Edits to a nanobody designed against aspartate transaminase

The target was aspartate transaminase from Hyphomicrobiales, possibly a single domain of it: MTEGAKTFARRSELMARGLAKIPELQFTPPDGAFYAFIGVGNLIGRKTPDGTVLADDTAIAAYLLNEFGLSSVPGAAFGSPSFIRLSIAASDAELESACERLAKLVASLSK

The starting nanobody, numbered sequentially along its chain, was: EVQLVESGGGVVQPGGSLRLSCVASRITISSTMFAWYRQTPGNQRDWLATIDFPSIAEYADSVKGRFTVSRDNAKNTVYLQMNSLRPEDTALYYCRDLNGNYWGQGTLVTVSS

All structures and effects on binding are a model's predictions, presumably reasonable but not measured.

In trial 1, Phe53→Ile + Arg96→Val was predicted to make binding poorer. The binder's Phe53, in CDR2, had only grazed target Glu13, while its Arg96, in CDR3, had hydrogen-bonded to the backbone of Leu25 in a target loop. The variant could not be placed confidently on the target. Valine's side chain cannot donate that bond, but the paired edits left the cause unresolved.

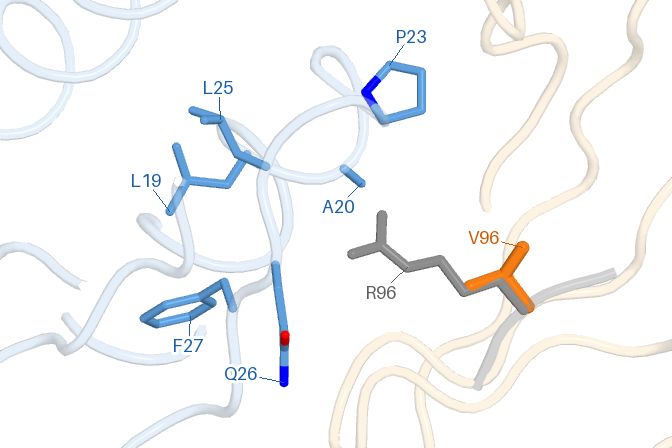
Arg96→Val near target Pro23, Leu25 and Gln26, overlaid on the earlier pose, with the old side chain gray, the new one orange and target residues blue. Only one of the repeated predictions is pictured each time, with dashes for its possible hydrogen bonds; the text follows the consensus of the predictions, so the two can differ.

In trial 2, predicted binding strength for Glu58→Asp was about level with the baseline, the best design so far. This CDR2 residue formed a salt bridge with Lys21 on the target helix both before and after the edit, so the shorter acid apparently did the same job. Glu58 was retained.

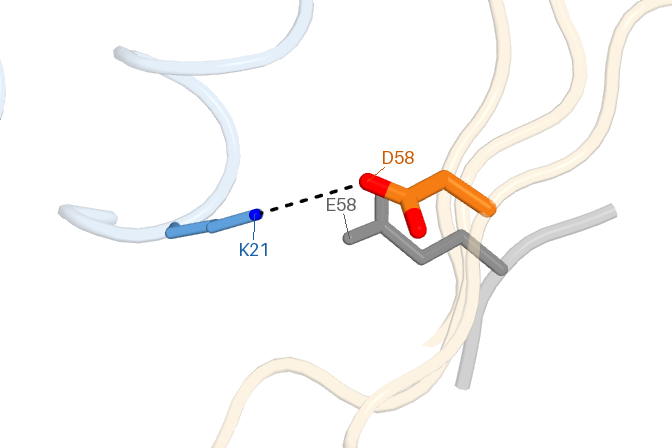
Glu58→Asp with target Lys21.

Trial 3 tested Met33→Phe, and the computed verdict was a loss. Met33, in CDR1, had rested against Ala16 on the target helix, whereas the variant had no reliable pose. A rigid ring may have fitted that surface less readily than flexible methionine.

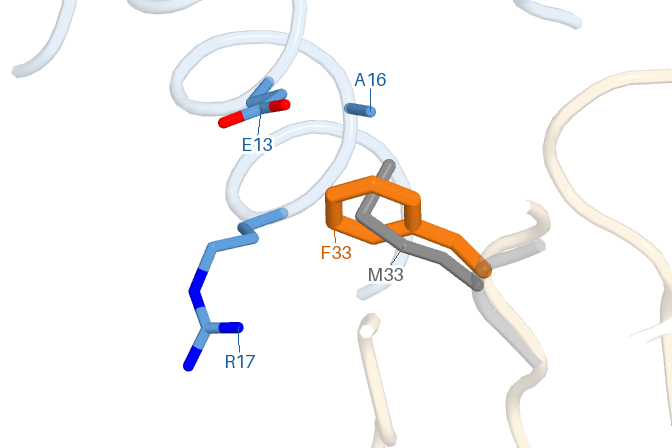
Met33→Phe with target Glu13, Ala16 and Arg17.

In trial 4, Arg96→Ser greatly decreased the binder's predicted affinity. The model no longer settled on a binding mode. Serine can donate a hydrogen bond, but it was probably too short to reach the target's Leu25 backbone as arginine had.

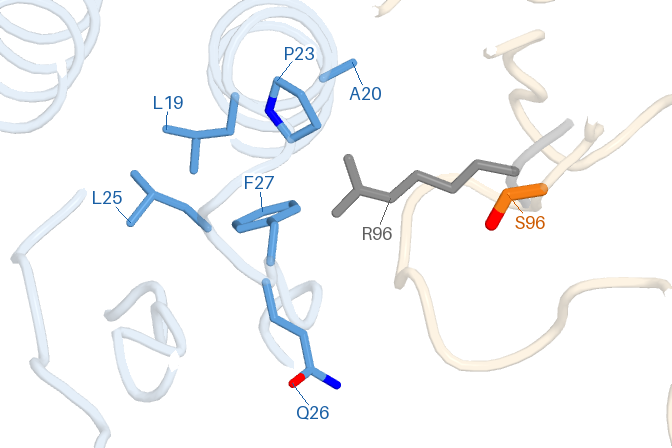
Arg96→Ser with target Ala20, Pro23, Leu25 and Gln26.

With Arg96→Phe, in trial 5, binding was expected to be poorer. Phenylalanine kept much of arginine's bulk but offered no side-chain donor for target Leu25, and the pose became uncertain. Size alone did not appear to be enough.

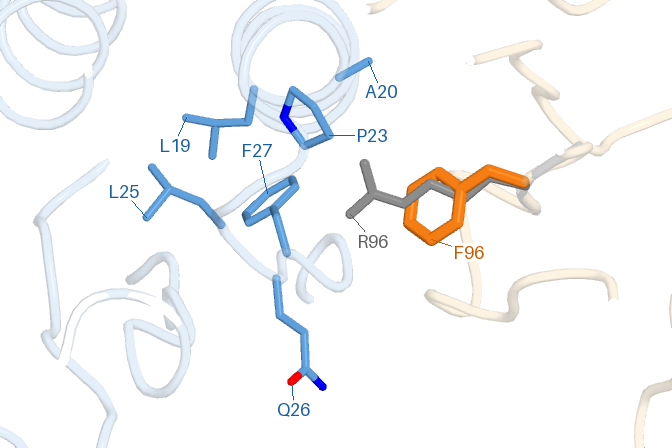
Arg96→Phe near target Pro23, Leu25 and Phe27, overlaid on the earlier pose.

In trial 6, modelled binding strength for Asp52→Leu was higher than for the baseline. Asp52, in CDR2, had formed a salt bridge with Arg17 on the target helix, and leucine packed against that residue instead. Arginine offers a hydrocarbon stem as well as a charge, and covering it may have been worth more than an ion pair competing with water. The variant became the baseline.

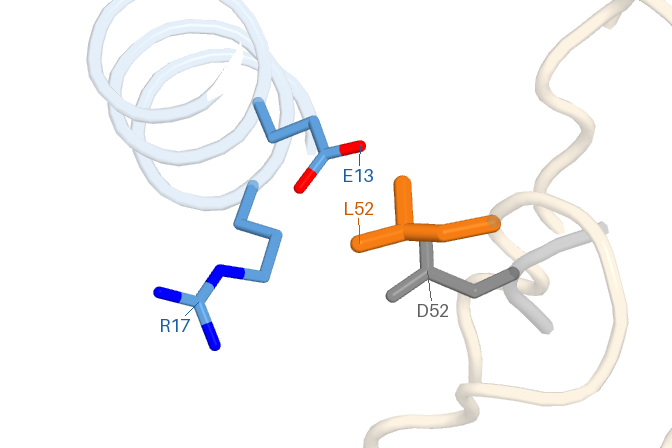
Asp52→Leu with target Glu13 and Arg17.

Trial 7 examined Arg96→Lys, which was judged a large loss in predicted binding. Although lysine preserved the positive charge, no dependable pose was found. The bond to the target's Leu25 backbone probably relied on arginine's longer reach and its flat guanidinium group, which carries several donors.

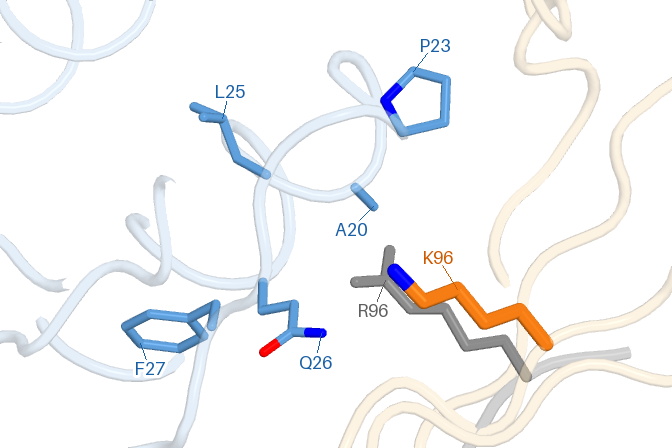
Arg96→Lys with target Pro23, Leu25 and Gln26.

In trial 8, Arg96→Gly sharply lowered the computed affinity. Glycine removed the side chain that had bonded to target Leu25, and the binder's placement was again uncertain. Added flexibility at the base of CDR3 may also have contributed.

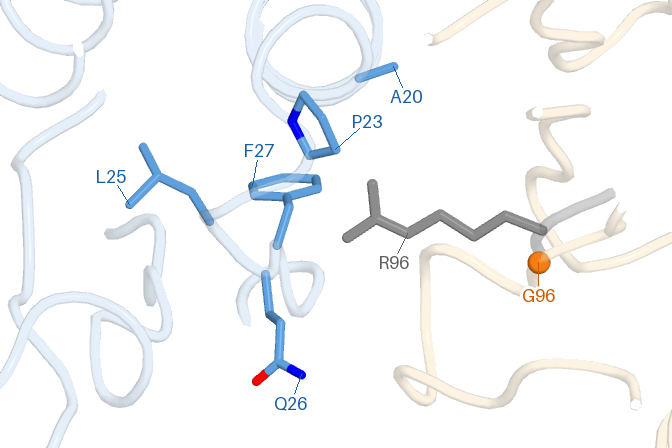
Arg96→Gly with target Pro23, Leu25 and Gln26.

When Asn99→Val + Asn101→Gln was made in trial 9, binding was predicted to be much poorer. In CDR3, Asn99 had brushed target Thr28 and Pro29, and valine brushed only Pro29. Asn101 had lain against Gln26 on a target strand, while glutamine lay against Phe27 and Pro29. The binder also lost the bond from Arg96 to target Leu25 and the packing of framework Trp103 on target Pro23. These losses suggested a shifted interface, though neither edit could be singled out.

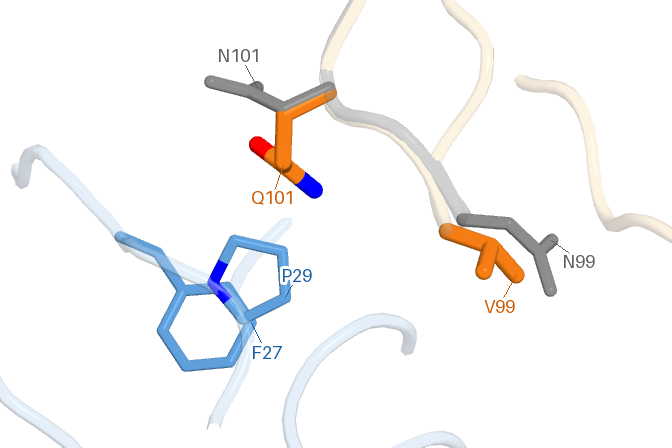
Asn99→Val + Asn101→Gln with target Phe27 and Pro29, the old binder overlaid on the new pose.

In trial 10, predicted binding strength for Glu58→Val + Asn101→Leu fell far below the baseline. Hydrophobic side chains replaced both the acid paired with target Lys21 and the amide beside target Gln26, and the complex could not be modelled with confidence. Loss of the salt bridge was a plausible cause, but it was not tested separately here.

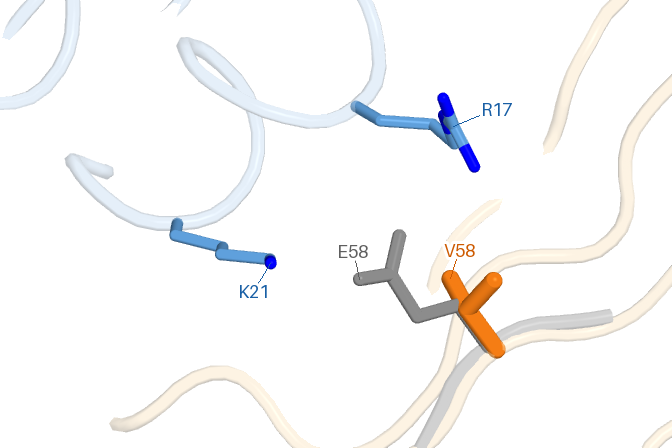
Glu58→Val near target Arg17 and Lys21, overlaid on the earlier pose.

Trial 11 tested Leu98→Ile + Asn99→Tyr, and the computed verdict was a gain. In CDR3, isoleucine kept leucine's contact with target Ala20. Where Asn99 had made only glancing contact, tyrosine packed against target Ala16, Phe27 and Pro29, spanning the helix, strand and loop. The binder's Met33 also gained contact with target Arg17, and its Leu52 with target Glu13. The broad ring on these nonpolar residues offered a likely explanation, although the two edits were not separated. Both were carried forward.

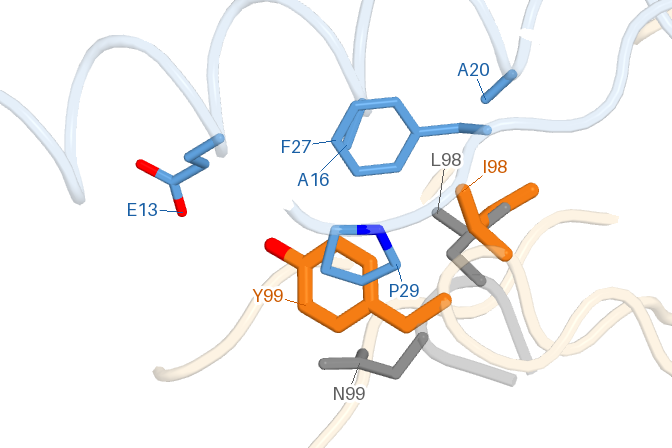
Leu98→Ile + Asn99→Tyr with target Ala16, Ala20, Phe27 and Pro29.

In trial 12, Met33→Tyr greatly reduced the binder's predicted affinity. Methionine had packed against target Ala16 and Arg17, whereas tyrosine touched Glu13 and Ala16. A new hydrogen bond from the binder's Tyr99 to target Ser12 did not compensate. The contacts alone did not explain so large a drop, but together with the phenylalanine result it suggested that aromatic rings suited this position poorly.

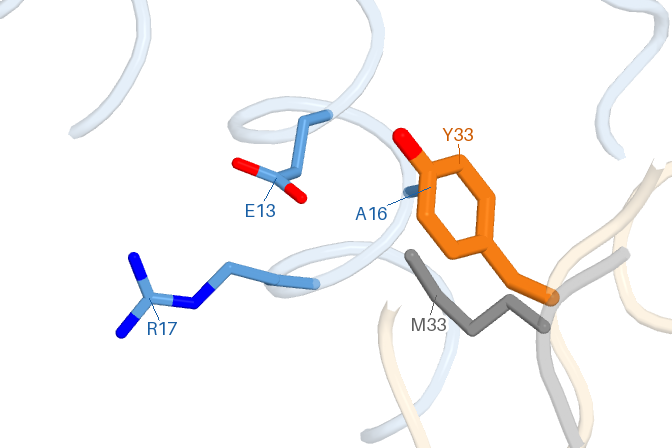
Met33→Tyr with target Glu13, Ala16 and Arg17.

With Glu58→Lys, in trial 13, binding was expected to be far poorer. In the current baseline, Glu58 formed salt bridges with both Arg17 and Lys21 of the target, and the variant lacked a credible pose. Reversing the charge presumably turned attraction to this basic patch into repulsion.

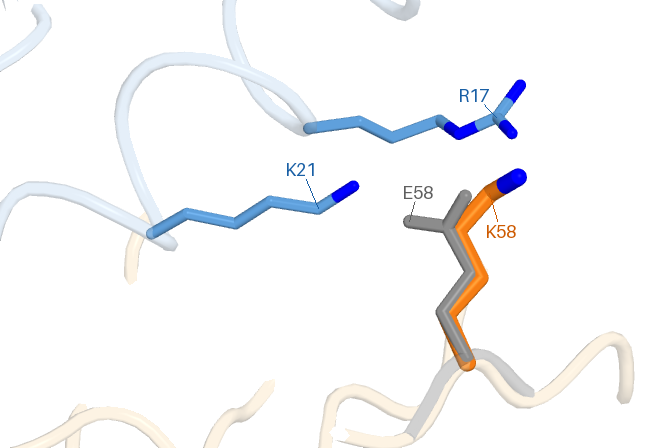
Glu58→Lys near target Arg17 and Lys21, overlaid on the earlier pose.

In trial 14, modelled binding strength for Glu58→Asp exceeded that of the baseline. Aspartate kept the salt bridge to target Arg17 and gave up the one to Lys21, so the contacts did not account for the gain. The same edit had been neutral in trial 2, when the binder's Asp52 still paired with Arg17. With leucine at 52, the shorter acid may have been well placed to take over that role. The variant became the baseline.

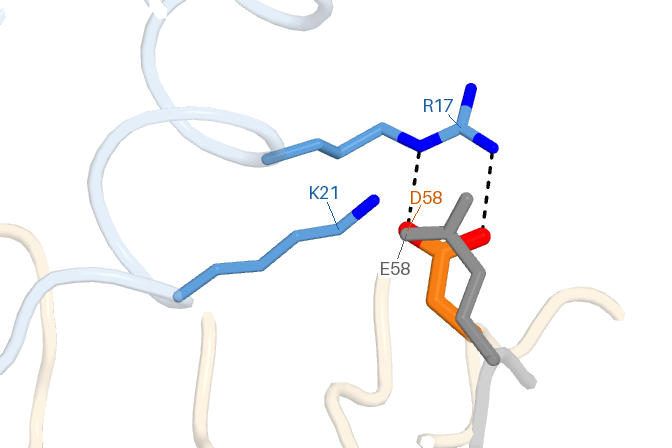
Glu58→Asp with target Arg17 and Lys21.

Trial 15 applied Arg96→Phe to the updated baseline, and the result was a large predicted loss. As in trial 5, replacing the donor to target Leu25 left the pose unresolved. The improvements elsewhere apparently had not made arginine dispensable.

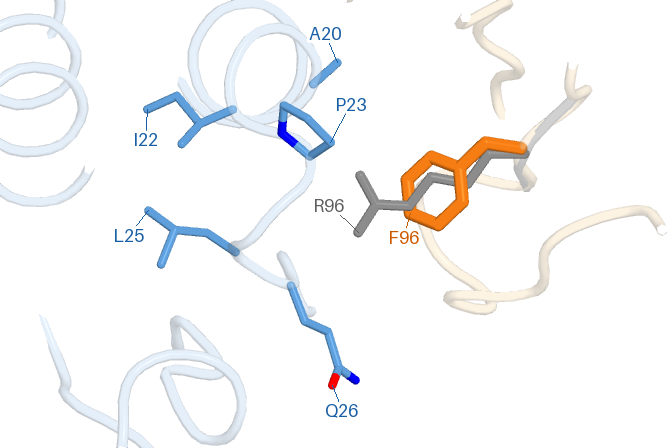
Arg96→Phe near target Ile22, Pro23 and Leu25, overlaid on the earlier pose.

In trial 16, Ile98→Val left the binder's predicted affinity essentially unchanged. Valine, one carbon smaller, still rested on target Ala20. Nearby, the binder's Ile56 gained contact with target Arg17 as its Leu52 lost it. Position 98 seemed to tolerate a modest change in aliphatic size, and Ile98 was retained.

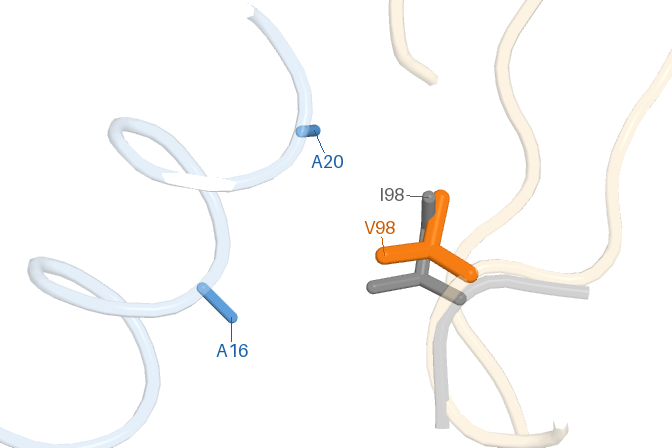
Ile98→Val with target Ala16 and Ala20.

When Asp58→Leu was made in trial 17, binding was predicted to be much poorer. The edit removed the salt bridge to target Arg17, and no trustworthy pose emerged. The same exchange of aspartate for leucine had helped at position 52, but there an acid had remained at 58. The target's basic patch appeared to need at least that one countercharge.

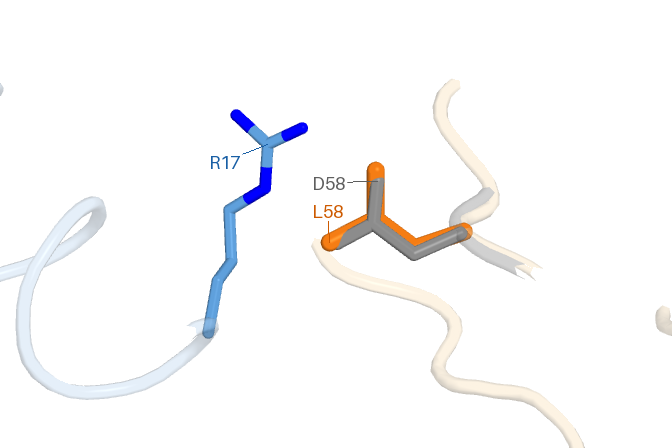
Asp58→Leu near target Arg17, overlaid on the earlier pose.

In trial 18, computed binding strength for Arg96→Tyr was far lower than for the baseline. Tyrosine offered both bulk and a hydrogen-bond donor, yet the binder could not be positioned with confidence. A hydroxyl on a rigid ring probably could not reproduce arginine's approach to the target's Leu25 backbone.

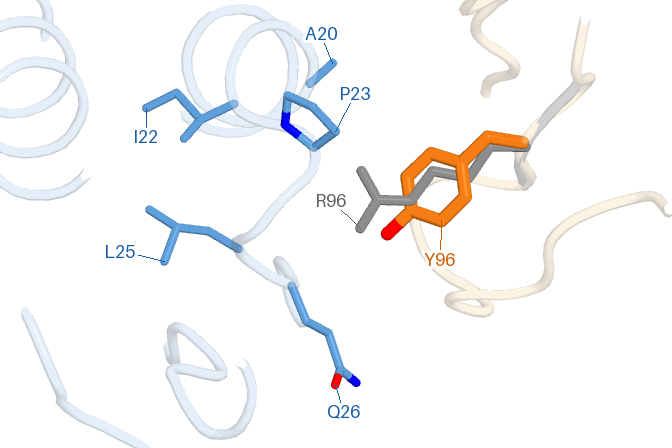
Arg96→Tyr near target Ile22, Pro23 and Leu25, overlaid on the earlier pose.

The best design overall came from trial 14 and carried Asp52→Leu + Glu58→Asp + Leu98→Ile + Asn99→Tyr. It was predicted to bind far better than the starting nanobody, and its interface was modelled with confidence. Its sequence was: EVQLVESGGGVVQPGGSLRLSCVASRITISSTMFAWYRQTPGNQRDWLATILFPSIADYADSVKGRFTVSRDNAKNTVYLQMNSLRPEDTALYYCRDIYGNYWGQGTLVTVSS

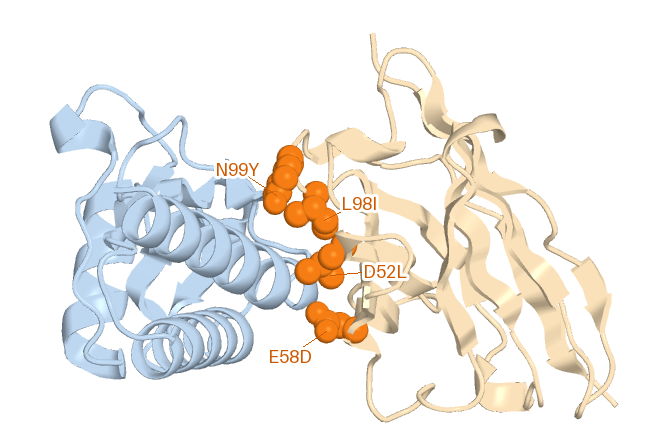
The final complex, with the target pale blue, the binder pale orange and the side chains that differ from the start shown as orange spheres.

Against the target helix, the predictions favored nonpolar packing together with one negative charge. The binder's flexible Met33 lay against target Ala16 and Arg17, Leu52 covered Arg17, and an acid at 58 paired with the basic patch, with aspartate preferred in the later background. An aliphatic residue at 98 rested on target Ala20, where isoleucine and valine performed alike. Tyrosine at 99, introduced together with Ile98, joined target Ala16 to Phe27 and Pro29.

Along the target's adjoining loop and strand, the predictions favored arginine at binder position 96, bonded to the Leu25 backbone, and no substitute tried could replace it. Asn101 hydrogen-bonded to target Gln26 in the final design, although it was only ever changed alongside another edit. The binder's framework residues were never edited but supplied much of the remaining interface: Tyr37 bonded to the backbone of target Ala20, Trp47 packed against Ala20 and Lys21, and Tyr37, Arg45 and Trp103 gathered around Pro23. The changes to avoid, on these predictions, were an aromatic ring at binder position 33, a hydrophobic or positive side chain at 58, and the loss of Arg96, even to lysine.